The starting design is an antibody Fv, made of heavy (HC) and light (LC) variable domains, directed at a cold-shock protein from Chitinophaga.

Target sequence: MRHAAPVSERYNGTIKWFNIIKGYGFITRDVDGLDLFVHFSDFDGLAGLFTHEGQRVSFEAEMGPKGLQARNVRRL

Starting design: VH: EVQLVESGPALVKPTQTLTLTCSFSGFSVSTKRVLISWIRQPPGKALEWLALISLDDTETYITYSSSLKTRLTISKDTSKSQVVLTMTNMDPVDTATYYCARSILKDSPKNFHFDLWGRGTLVTVSS VL: QPVLTQPPSASGTPGQRVTISCSGSSSNFGDLGISWYQQVPGTAPKLLIYGNDKRPSGVPDRFSGSKSATSASLAISGLQSEDEADYYCAALDVSVGLRMVFGGGTKLTVL

In silico complex, binder last:
């Protein structure tokens, strides 16, 4: 019998900017307008290679050392 | 363990279409950051990258060499653990050893590399 | 033509240090990650260095990589006869999509 994984709360937002060469950028979250840091490794799969300003995304949020950070980011 | 194996015809006549299969084993297709590339090498000449495809089962990314894109099609069948390359209108200058190679791109495009290569398959295009 | 330029040949004697260069013509070369591959004649290429200076497990530490804004180098210290091979640099060009570029290769002869 397979054990179901926990489901973290997900938010919707828009890529504010993402620099593919430097490998990071920011997402503006819909519910509160806050900007969350996103690193290339925080994208689900390879979506970060094809992500640009204005891309709609869903993600989980956590507090990191430098403020709010997005995790498991997916393109919508 | 982890392997890539190229298969296909050793001899092709000019104008024919080449079909090559890369069979992979020892890693899961559910790994979301894996790419398979095809690279060729004419005898005594440099490596030339041809195409890549991601193995992601939710979204597929494909790119081709700009000079050869009209002749190339890359596809995958993850249920068979295979990636397939076709190349149309073969010519004697296309004689080469054809390799498939794996990349896993976890953290940064700066760290992109081919960590695993097949042993290659020689394709001769004759007459 | 390759975007990455390597000398066609290099040579050294056992015990020496040899460097192989890889230079790019594009303005964003300084931002690229360079990988290096060794190819013994008749065999598939093998990864030596990735991300400019990172060495995977199993590659001897006498192989090292470095990079500047205009050039990358592979250094081989304590040269051995088994190092006789072809050496290729490669980079991922993200400016026009996800496309790989190889250098033209350098044939290293151990005298």
């Amino acid at each position: 019998m397979r054990h179901a994984a926990p489901v973290s709360e997900r938010y919707n937002g828009t890529i504010k900017w993402f620099n593919i060469i430097k490998g990071y950028g920011f997402i503006t979250r819909d519910v509160d307008g806050l900007d969350l840091f996103v690193h290339f490794s925080d994208f689900d799969g390879l979506a970060g290679l094809f992500t640009h300003e204005g891309q709609r995304v869903s993600f989980e949020a956590e507090m990191g050392p430098k403020g709010l950070q997005a995790r498991n980011v997916r393109r919508l | 363990e982890v392997q890539l194996v190229e298969s296909g015809p050793a001899l092709v006549k000019p104008t024919q279409t080449l079909t090559l299969t890369c069979s992979f084993s020892g890693f899961s297709v559910s790994t979301k950051r894996v790419l398979i590339s095809w690279i060729r090498q004419p005898p005594g000449k440099a490596l030339e990258w041809l195409a890549l495809i991601s193995l992601d089962d939710t979204e597929t990314y494909i790119t081709y060499s700009s000079s050869l894109k009209t002749r190339l099609t890359i596809s995958k069948d993850t249920s068979k653990s295979q990636v397939v390359l076709t190349m149309t209108n073969m010519d004697p200058v296309d004689t080469a050893t054809y390799y498939c190679a794996r990349s896993i791109l976890k953290d940064s495009p700066k760290n992109f590399h081919f960590d695993l290569w097949g042993r290659g398959t020689l394709v001769t295009v004759s007459s | 033509q390759p975007v990455l330029t390597q000398p066609p040949s290099a040579s050294g004697t056992p015990g020496q240090r040899v460097t192989i260069s890889c230079s790019g013509s594009s303005s964003n070369f300084g931002d690229l990650g360079i990988s290096w591959y060794q190819q013994v004649p008749g065999t598939a290429p093998k990864l030596l260095i990735y991300g400019n200076d990172k060495r995977p497990s199993g590659v001897p530490d006498r192989f090292s990589g470095s990079k500047s804004a205009t050039s990358a180098s592979l250094a081989i210290s304590g040269l051995q006869s088994e190092d006789e091979a072809d050496y290729y640099c490669a980079a991922l060009d993200v400016s026009v999509g996800l496309r790989m570029v190889f250098g033209g290769g350098t044939k290293l002869t151990v005298l």

Numbering runs sequentially along each chain, without an antibody scheme, and binder residues are marked HC or LC. All structures and binding effects here are computed by a predictive model, not measured.

In CDR-H1, HC Lys32 forms a salt bridge with target Asp44, HC Arg33 hydrogen-bonds to the backbone of target Ser41, Phe43 and Gly45, and HC Leu35 meets target Leu46. In CDR-H2, HC Glu59 pairs with target Arg75 and HC Tyr61 touches target Phe50. CDR-H3 lays HC Leu105 and HC Pro109 across a nonpolar patch formed by target Ile20, Phe40, Leu46 and Leu49. The light chain reaches target Ile20, Ile21 and Leu49. Each round makes replacements in the reference, the best design so far, and is judged against it.

Round 1 is HC Tyr61Asp, in CDR-H2, where the tyrosine rests against target Phe50. The variant is predicted to bind better and becomes the reference. The aspartate keeps that contact and adds a salt bridge to target Arg75, while HC Leu52 and LC Leu98 now also reach target Phe50. The smaller, acidic side chain probably both complements the arginine and makes room around the phenyl ring.

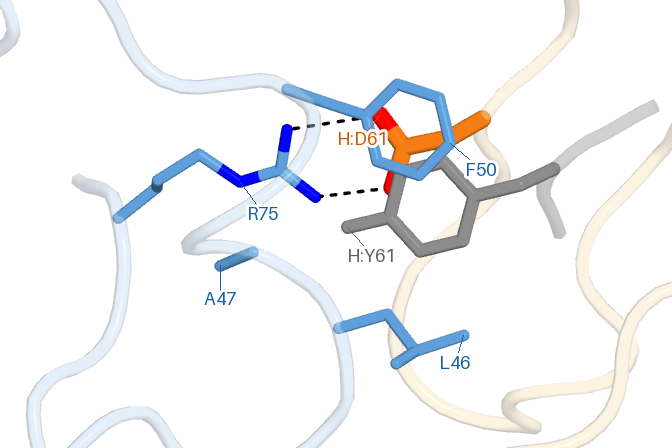
HC Tyr61Asp with target Leu46, Ala47, Phe50 and Arg75, showing the old side chain in gray, the new one in orange and target residues in blue. These views use one predicted model apiece and draw its polar contacts as dashes; a bond that most other predictions lack is treated as absent in the text.

Round 2 combines HC Lys110Ser + LC Leu98Val. The lysine, in CDR-H3, only grazes target Ile21, and the leucine, in CDR-L3, contacts target Leu49 and Phe50. The pair is predicted to bind better, and both replacements are carried forward. Serine and valine keep the same partners, so the contacts do not explain the gain, and neither can be credited alone.

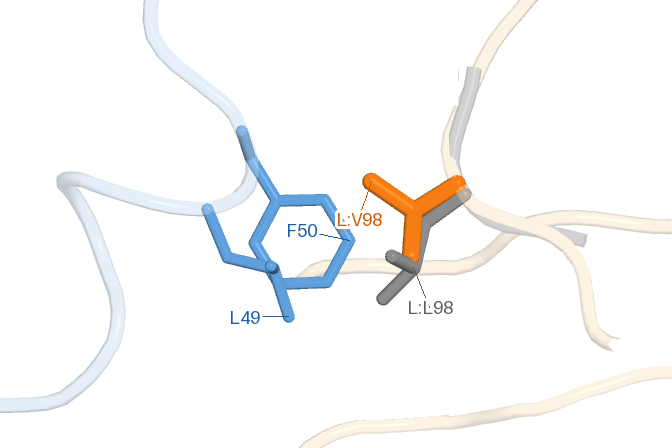
LC Leu98Val beside target Leu49 and Phe50.

Round 3 tries HC Leu52Ile + HC Leu105Thr. The first leucine touches target Phe50, and the second spans target Phe40, Leu46 and Leu49. This design is predicted to bind worse. The isoleucine has no stable partner, and the threonine retains only target Phe40. Both branch close to the backbone and may lack leucine's reach, though either could account for the loss.

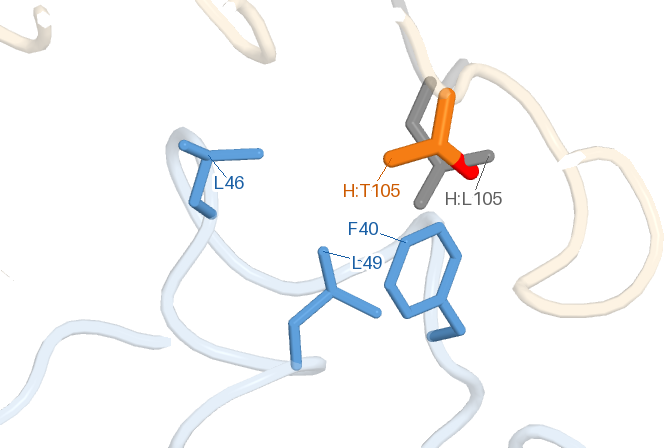
HC Leu105Thr with target Phe40, Leu46 and Leu49.

In round 4, HC Leu105Met alone alters the CDR-H3 residue lying against target Phe40, Leu46 and Leu49. Predicted binding is about the same, so leucine stays. Methionine covers the same residues, which suggests that this site needs a nonpolar side chain of sufficient length more than one exact shape.

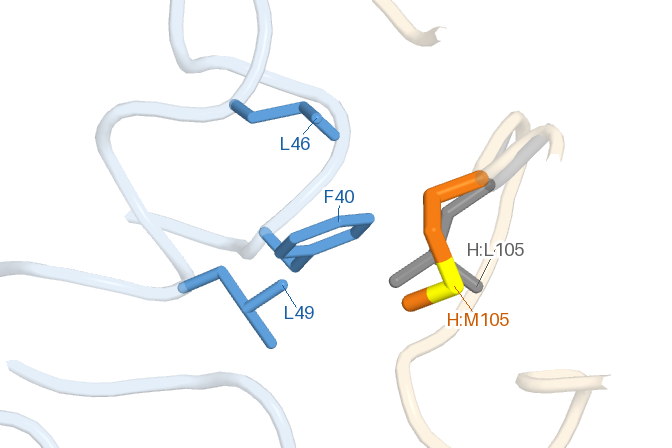
HC Leu105Met against target Phe40, Leu46 and Leu49.

Round 5 pairs HC Val34Leu + LC Leu92Phe. The valine, in CDR-H1, brushes target Leu46, and the leucine, in CDR-L3, lightly touches target Ile21 and Leu49. The variant is predicted to bind worse. HC Leu34 remains marginal, while LC Phe92 settles against target Leu49 but leaves target Ile21. The extra bulk may disturb the loops, but the contacts give no clear cause.

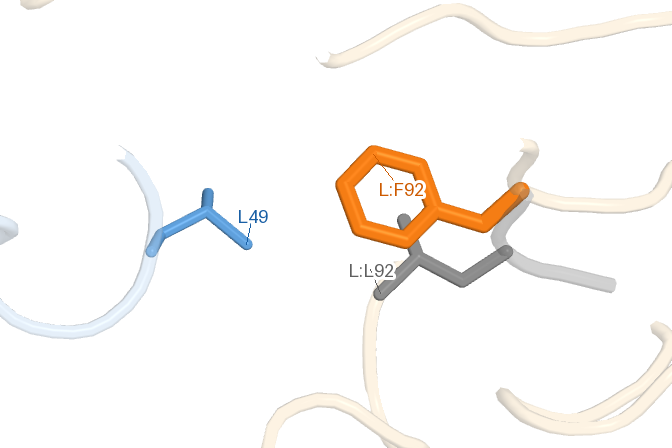
LC Leu92Phe next to target Leu49.

Round 6 makes HC Asp61Tyr, exchanging the aspartate that touches target Phe50 and pairs with target Arg75 for the original residue. With tyrosine back, the design is predicted to bind worse. The ring touches target Leu46, Ala47, Phe50 and Arg75, but the salt bridge is gone, and HC Leu35 and HC Leu52 lose target Phe50. As in round 1, charge pairing and room for neighbors seem to outweigh a broad footprint.

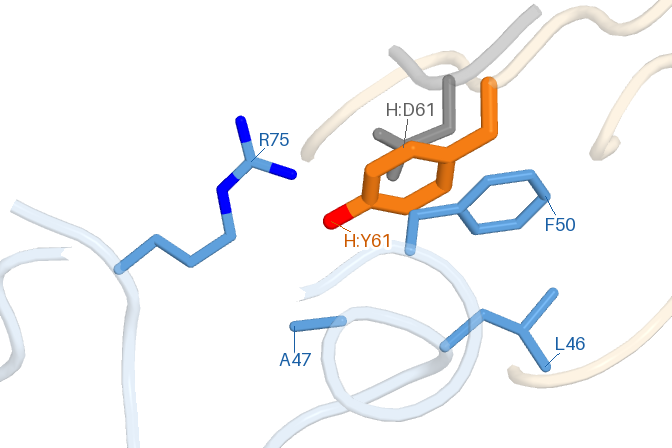
HC Asp61Tyr among target Leu46, Ala47, Phe50 and Arg75.

Round 7 turns to CDR-L1 with LC Leu32Val, where the leucine contacts target Ile21. The resulting design is predicted to bind better and takes over as the reference. Valine has the same partner, so the reason is not evident from the contacts. A compact nonpolar side chain may simply fit more easily against this loop.

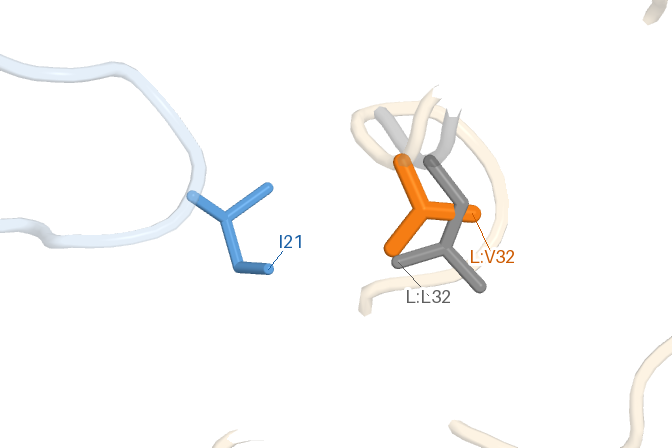
LC Leu32Val beside target Ile21.

Round 8 tests HC Ser110Arg at a position that just skims target Ile21. The prediction is essentially unchanged, and serine is kept. Arginine makes only glancing contact with target Ile21 and Lys22, although HC Pro109 gains target Ile21 and Leu49. Position 110 probably lies too near the rim for its size or charge to count for much.

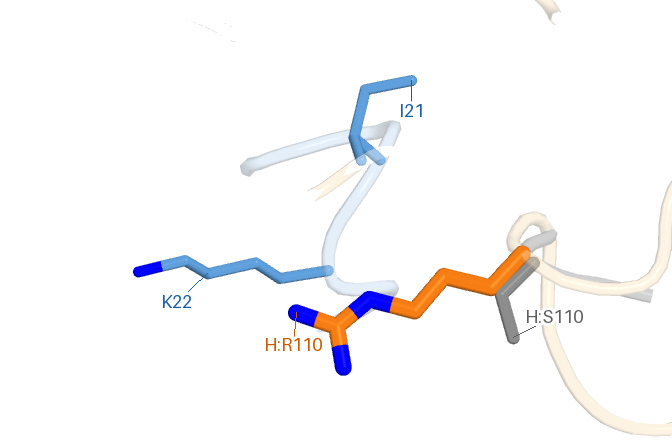
HC Ser110Arg near target Ile21 and Lys22.

Round 9 brings LC Val98Glu to the position facing target Leu49 and Phe50. This variant is predicted to bind far worse. The glutamate finds no lasting contact and LC Val94 loses target Ile20, despite a new salt bridge between LC Asp31 and target Lys22. A carboxylate is costly to strip of water, and this nonpolar surface likely offers nothing in return.

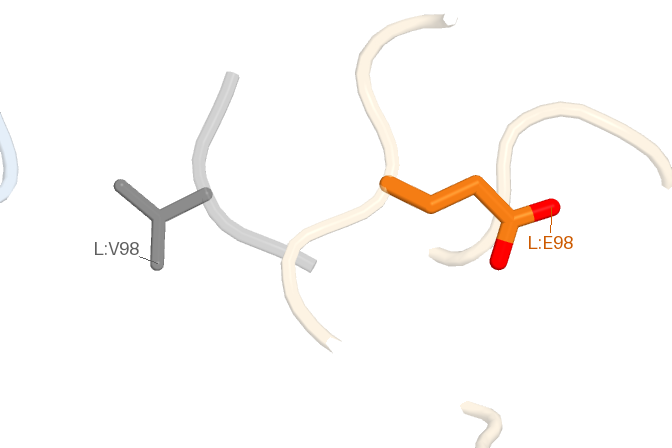
LC Val98Glu, with the old binder laid onto the new pose and no target residue close enough to be drawn.

Round 10 joins HC Asp56Ala + LC Val32Tyr. The aspartate, in CDR-H2, grazes target Gly45, and the valine sits against target Ile21. Together they give a design predicted to bind worse. Alanine loses the faint contact, while tyrosine still meets target Ile21. The ring may be too bulky there, but its effect cannot be separated from the alanine's.

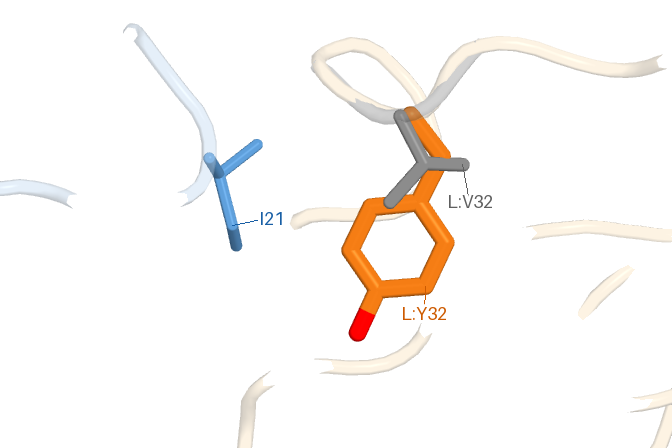
LC Val32Tyr beside target Ile21.

In round 11, LC Val32Thr swaps a methyl for a hydroxyl on the side chain touching target Ile21. The threonine version is predicted to bind worse. Its contact with target Ile21 fades, HC Phe112 loses target Leu49 and LC Asp31 loses target Lys22. Elsewhere, HC Arg33 gains a hydrogen bond to the backbone of target Phe40, and HC Pro109 reaches target Leu49. Since threonine and valine are nearly the same shape, polarity is the likely problem.

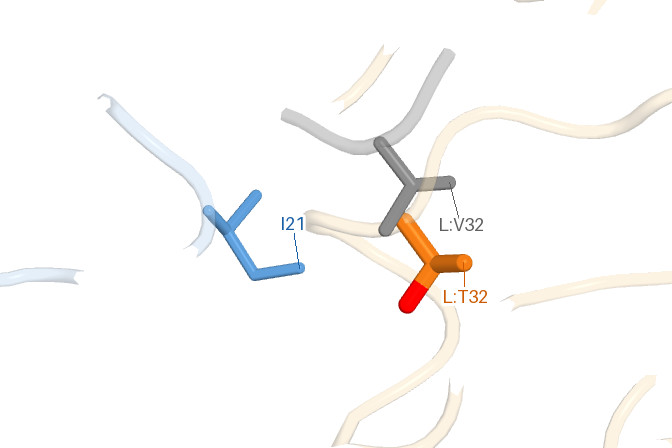
LC Val32Thr next to target Ile21.

Round 12 is LC Leu92Pro, at a leucine that contacts target Ile21 in the current reference. The design is predicted to bind far worse. Proline makes no steady contact, and although LC Asn28 picks up target Ile21, the losses spread: LC Val98 leaves target Phe50, HC Phe112 leaves target Leu49 and LC Asp31 leaves target Lys22. Proline restricts the backbone and lacks an amide hydrogen, so it may reshape CDR-L3.

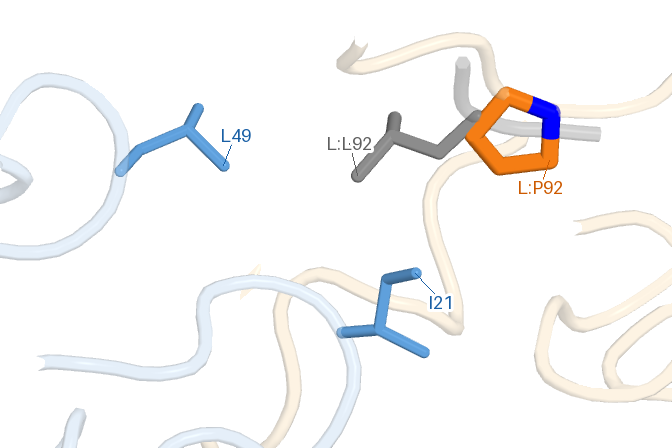
LC Leu92Pro with target Ile21 and Leu49.

Round 13 combines HC Arg33His + LC Val94Leu. The arginine hydrogen-bonds to the backbone of target Phe43 and Gly45 and lies against target Gly45 and Leu46, while the valine meets target Ile20 and Ile21. This combination is predicted to bind far worse. Histidine keeps the bond to target Gly45 and touches target Phe40, but gives up target Phe43 and Leu46. Leucine retains both isoleucines, though LC Val32 loses target Ile21. Lost hydrogen bonding and light-chain crowding are both plausible causes.

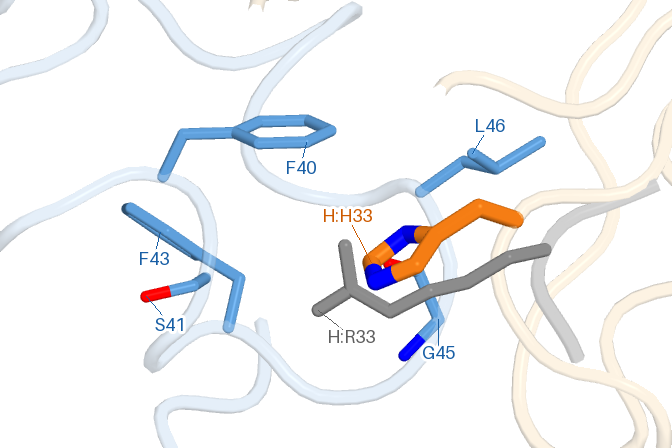
HC Arg33His with target Phe40, Ser41, Phe43, Gly45 and Leu46.

Round 14 makes HC Leu35Phe + LC Asp31Val. The leucine contacts target Leu46 and Phe50, and the aspartate, in CDR-L1, lies against target Lys22. The variant is predicted to bind far worse. The model cannot place it reliably on the target, so there are no new contacts to interpret. The ring may crowd the nonpolar patch, or removing an acid beside a lysine may hurt.

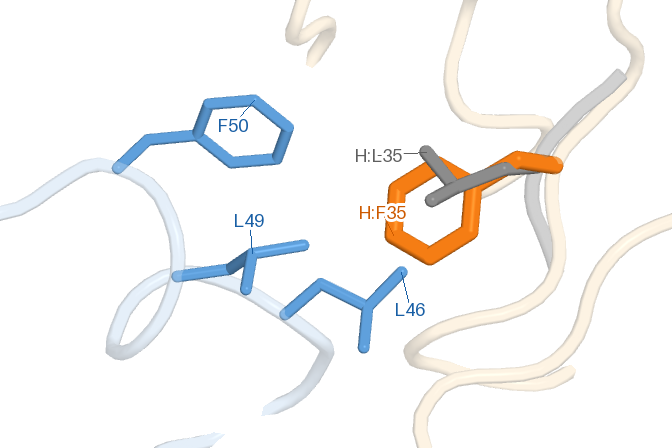
HC Leu35Phe, with the variant laid onto the earlier design's pose, near target Leu46, Leu49 and Phe50.

Round 15 tries HC Pro109Arg, where the CDR-H3 proline nestles against target Ile20, Gly23 and Phe40. With arginine, the design is predicted to bind far worse. The new residue hydrogen-bonds to the backbone of target Ile21 and touches target Ile21 and Lys22, abandoning the proline's partners, while LC Asp31 shifts from target Lys22 to Ile21. A compact ring probably suits this spot better than a long, positive side chain beside a lysine.

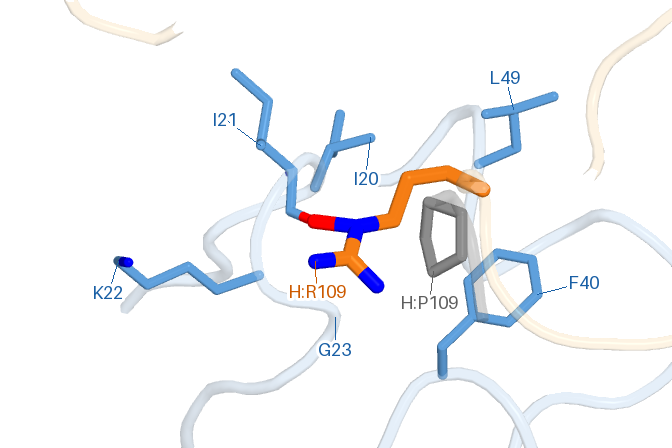
HC Pro109Arg with target Ile20, Ile21, Lys22, Gly23, Phe40 and Leu49.

Round 16 introduces HC Leu52Pro at the CDR-H2 leucine touching target Phe50. This design is predicted to bind far worse. Proline has no stable contact, HC Asp61 loses target Phe50 and its salt bridge to target Arg75, and HC Leu105 loses target Leu49. New contacts from HC Arg33 and HC Ile62 evidently do not compensate. Like isoleucine earlier, proline fails to reach the ring, and it may also distort CDR-H2.

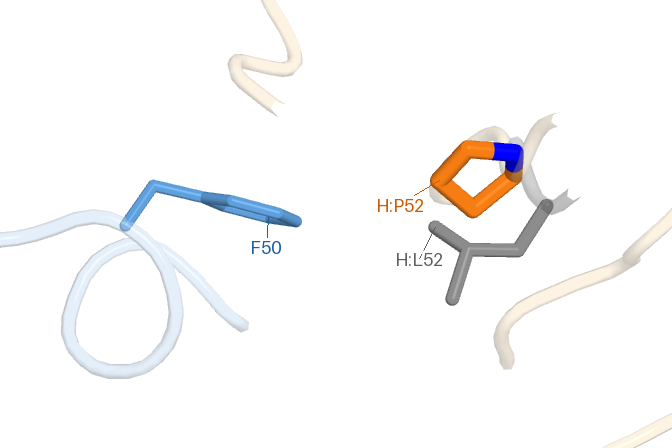
HC Leu52Pro near target Phe50.

Round 17 is LC Val98Trp, at the valine contacting target Leu49 and Phe50. The tryptophan variant is predicted to bind far worse. The indole only brushes target Ile20 and Leu49, while HC Arg33, HC Leu105 and HC Phe112 lose their packing with target Gly45, Phe40 and Leu49, respectively. It is probably too large, so hydrophobicity alone is not enough here.

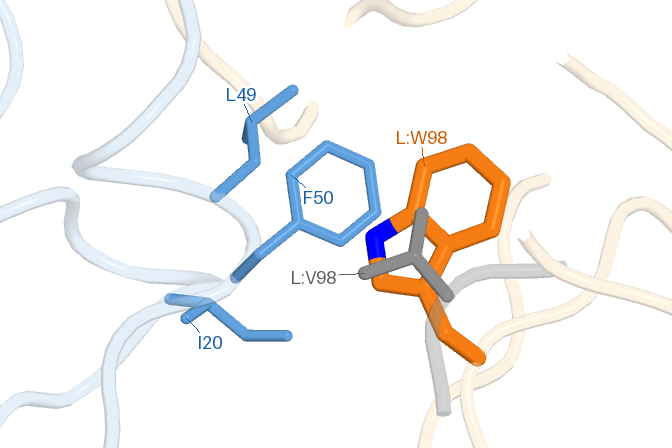
LC Val98Trp with target Ile20, Leu49 and Phe50.

The best design overall is the reference from round 7, carrying HC Tyr61Asp + HC Lys110Ser + LC Leu32Val + LC Leu98Val. It is predicted to bind far better than the start, and its interface is modelled with confidence.

Final design: VH: EVQLVESGPALVKPTQTLTLTCSFSGFSVSTKRVLISWIRQPPGKALEWLALISLDDTETDITYSSSLKTRLTISKDTSKSQVVLTMTNMDPVDTATYYCARSILKDSPSNFHFDLWGRGTLVTVSS VL: QPVLTQPPSASGTPGQRVTISCSGSSSNFGDVGISWYQQVPGTAPKLLIYGNDKRPSGVPDRFSGSKSATSASLAISGLQSEDEADYYCAALDVSVGVRMVFGGGTKLTVL

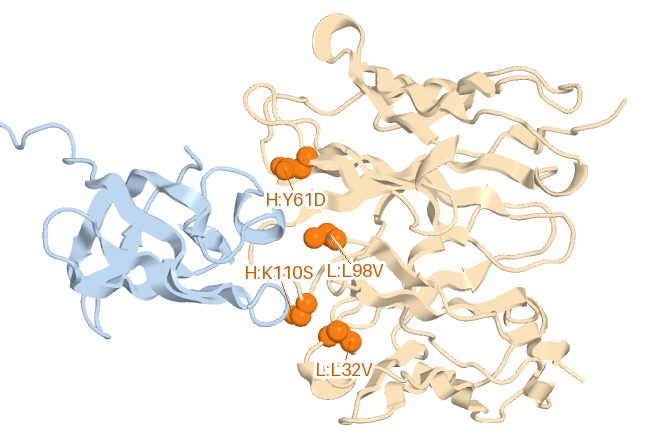
The whole final complex, with the target in pale blue, the binder in pale orange and side chains that differ from the start as orange spheres.

For this target, the predictions favor modest nonpolar side chains over the patch formed by its Phe40, Leu46, Leu49 and Phe50: leucine at HC 35 and HC 52, leucine or methionine at HC 105, and a small aliphatic residue such as valine at LC 98, with HC Phe112 alongside. The target's loop from Ile20 to Gly23 is best met by HC Pro109, LC Val32, LC Leu92 and LC Val94.

Around this core, the favored design places HC Asp61 and HC Glu59 against target Arg75, HC Lys32 against target Asp44, and HC Arg33 on the backbone of target Phe43 and Gly45. Support is firmest for HC 52, 61 and 109 and LC 32, 92 and 98, where single replacements changed the outcome, whereas HC 110 appears tolerant. The predictions argue against charge or great bulk at LC 98, a polar group at LC 32, tyrosine at HC 61, arginine at HC 109, and proline at HC 52 or LC 92.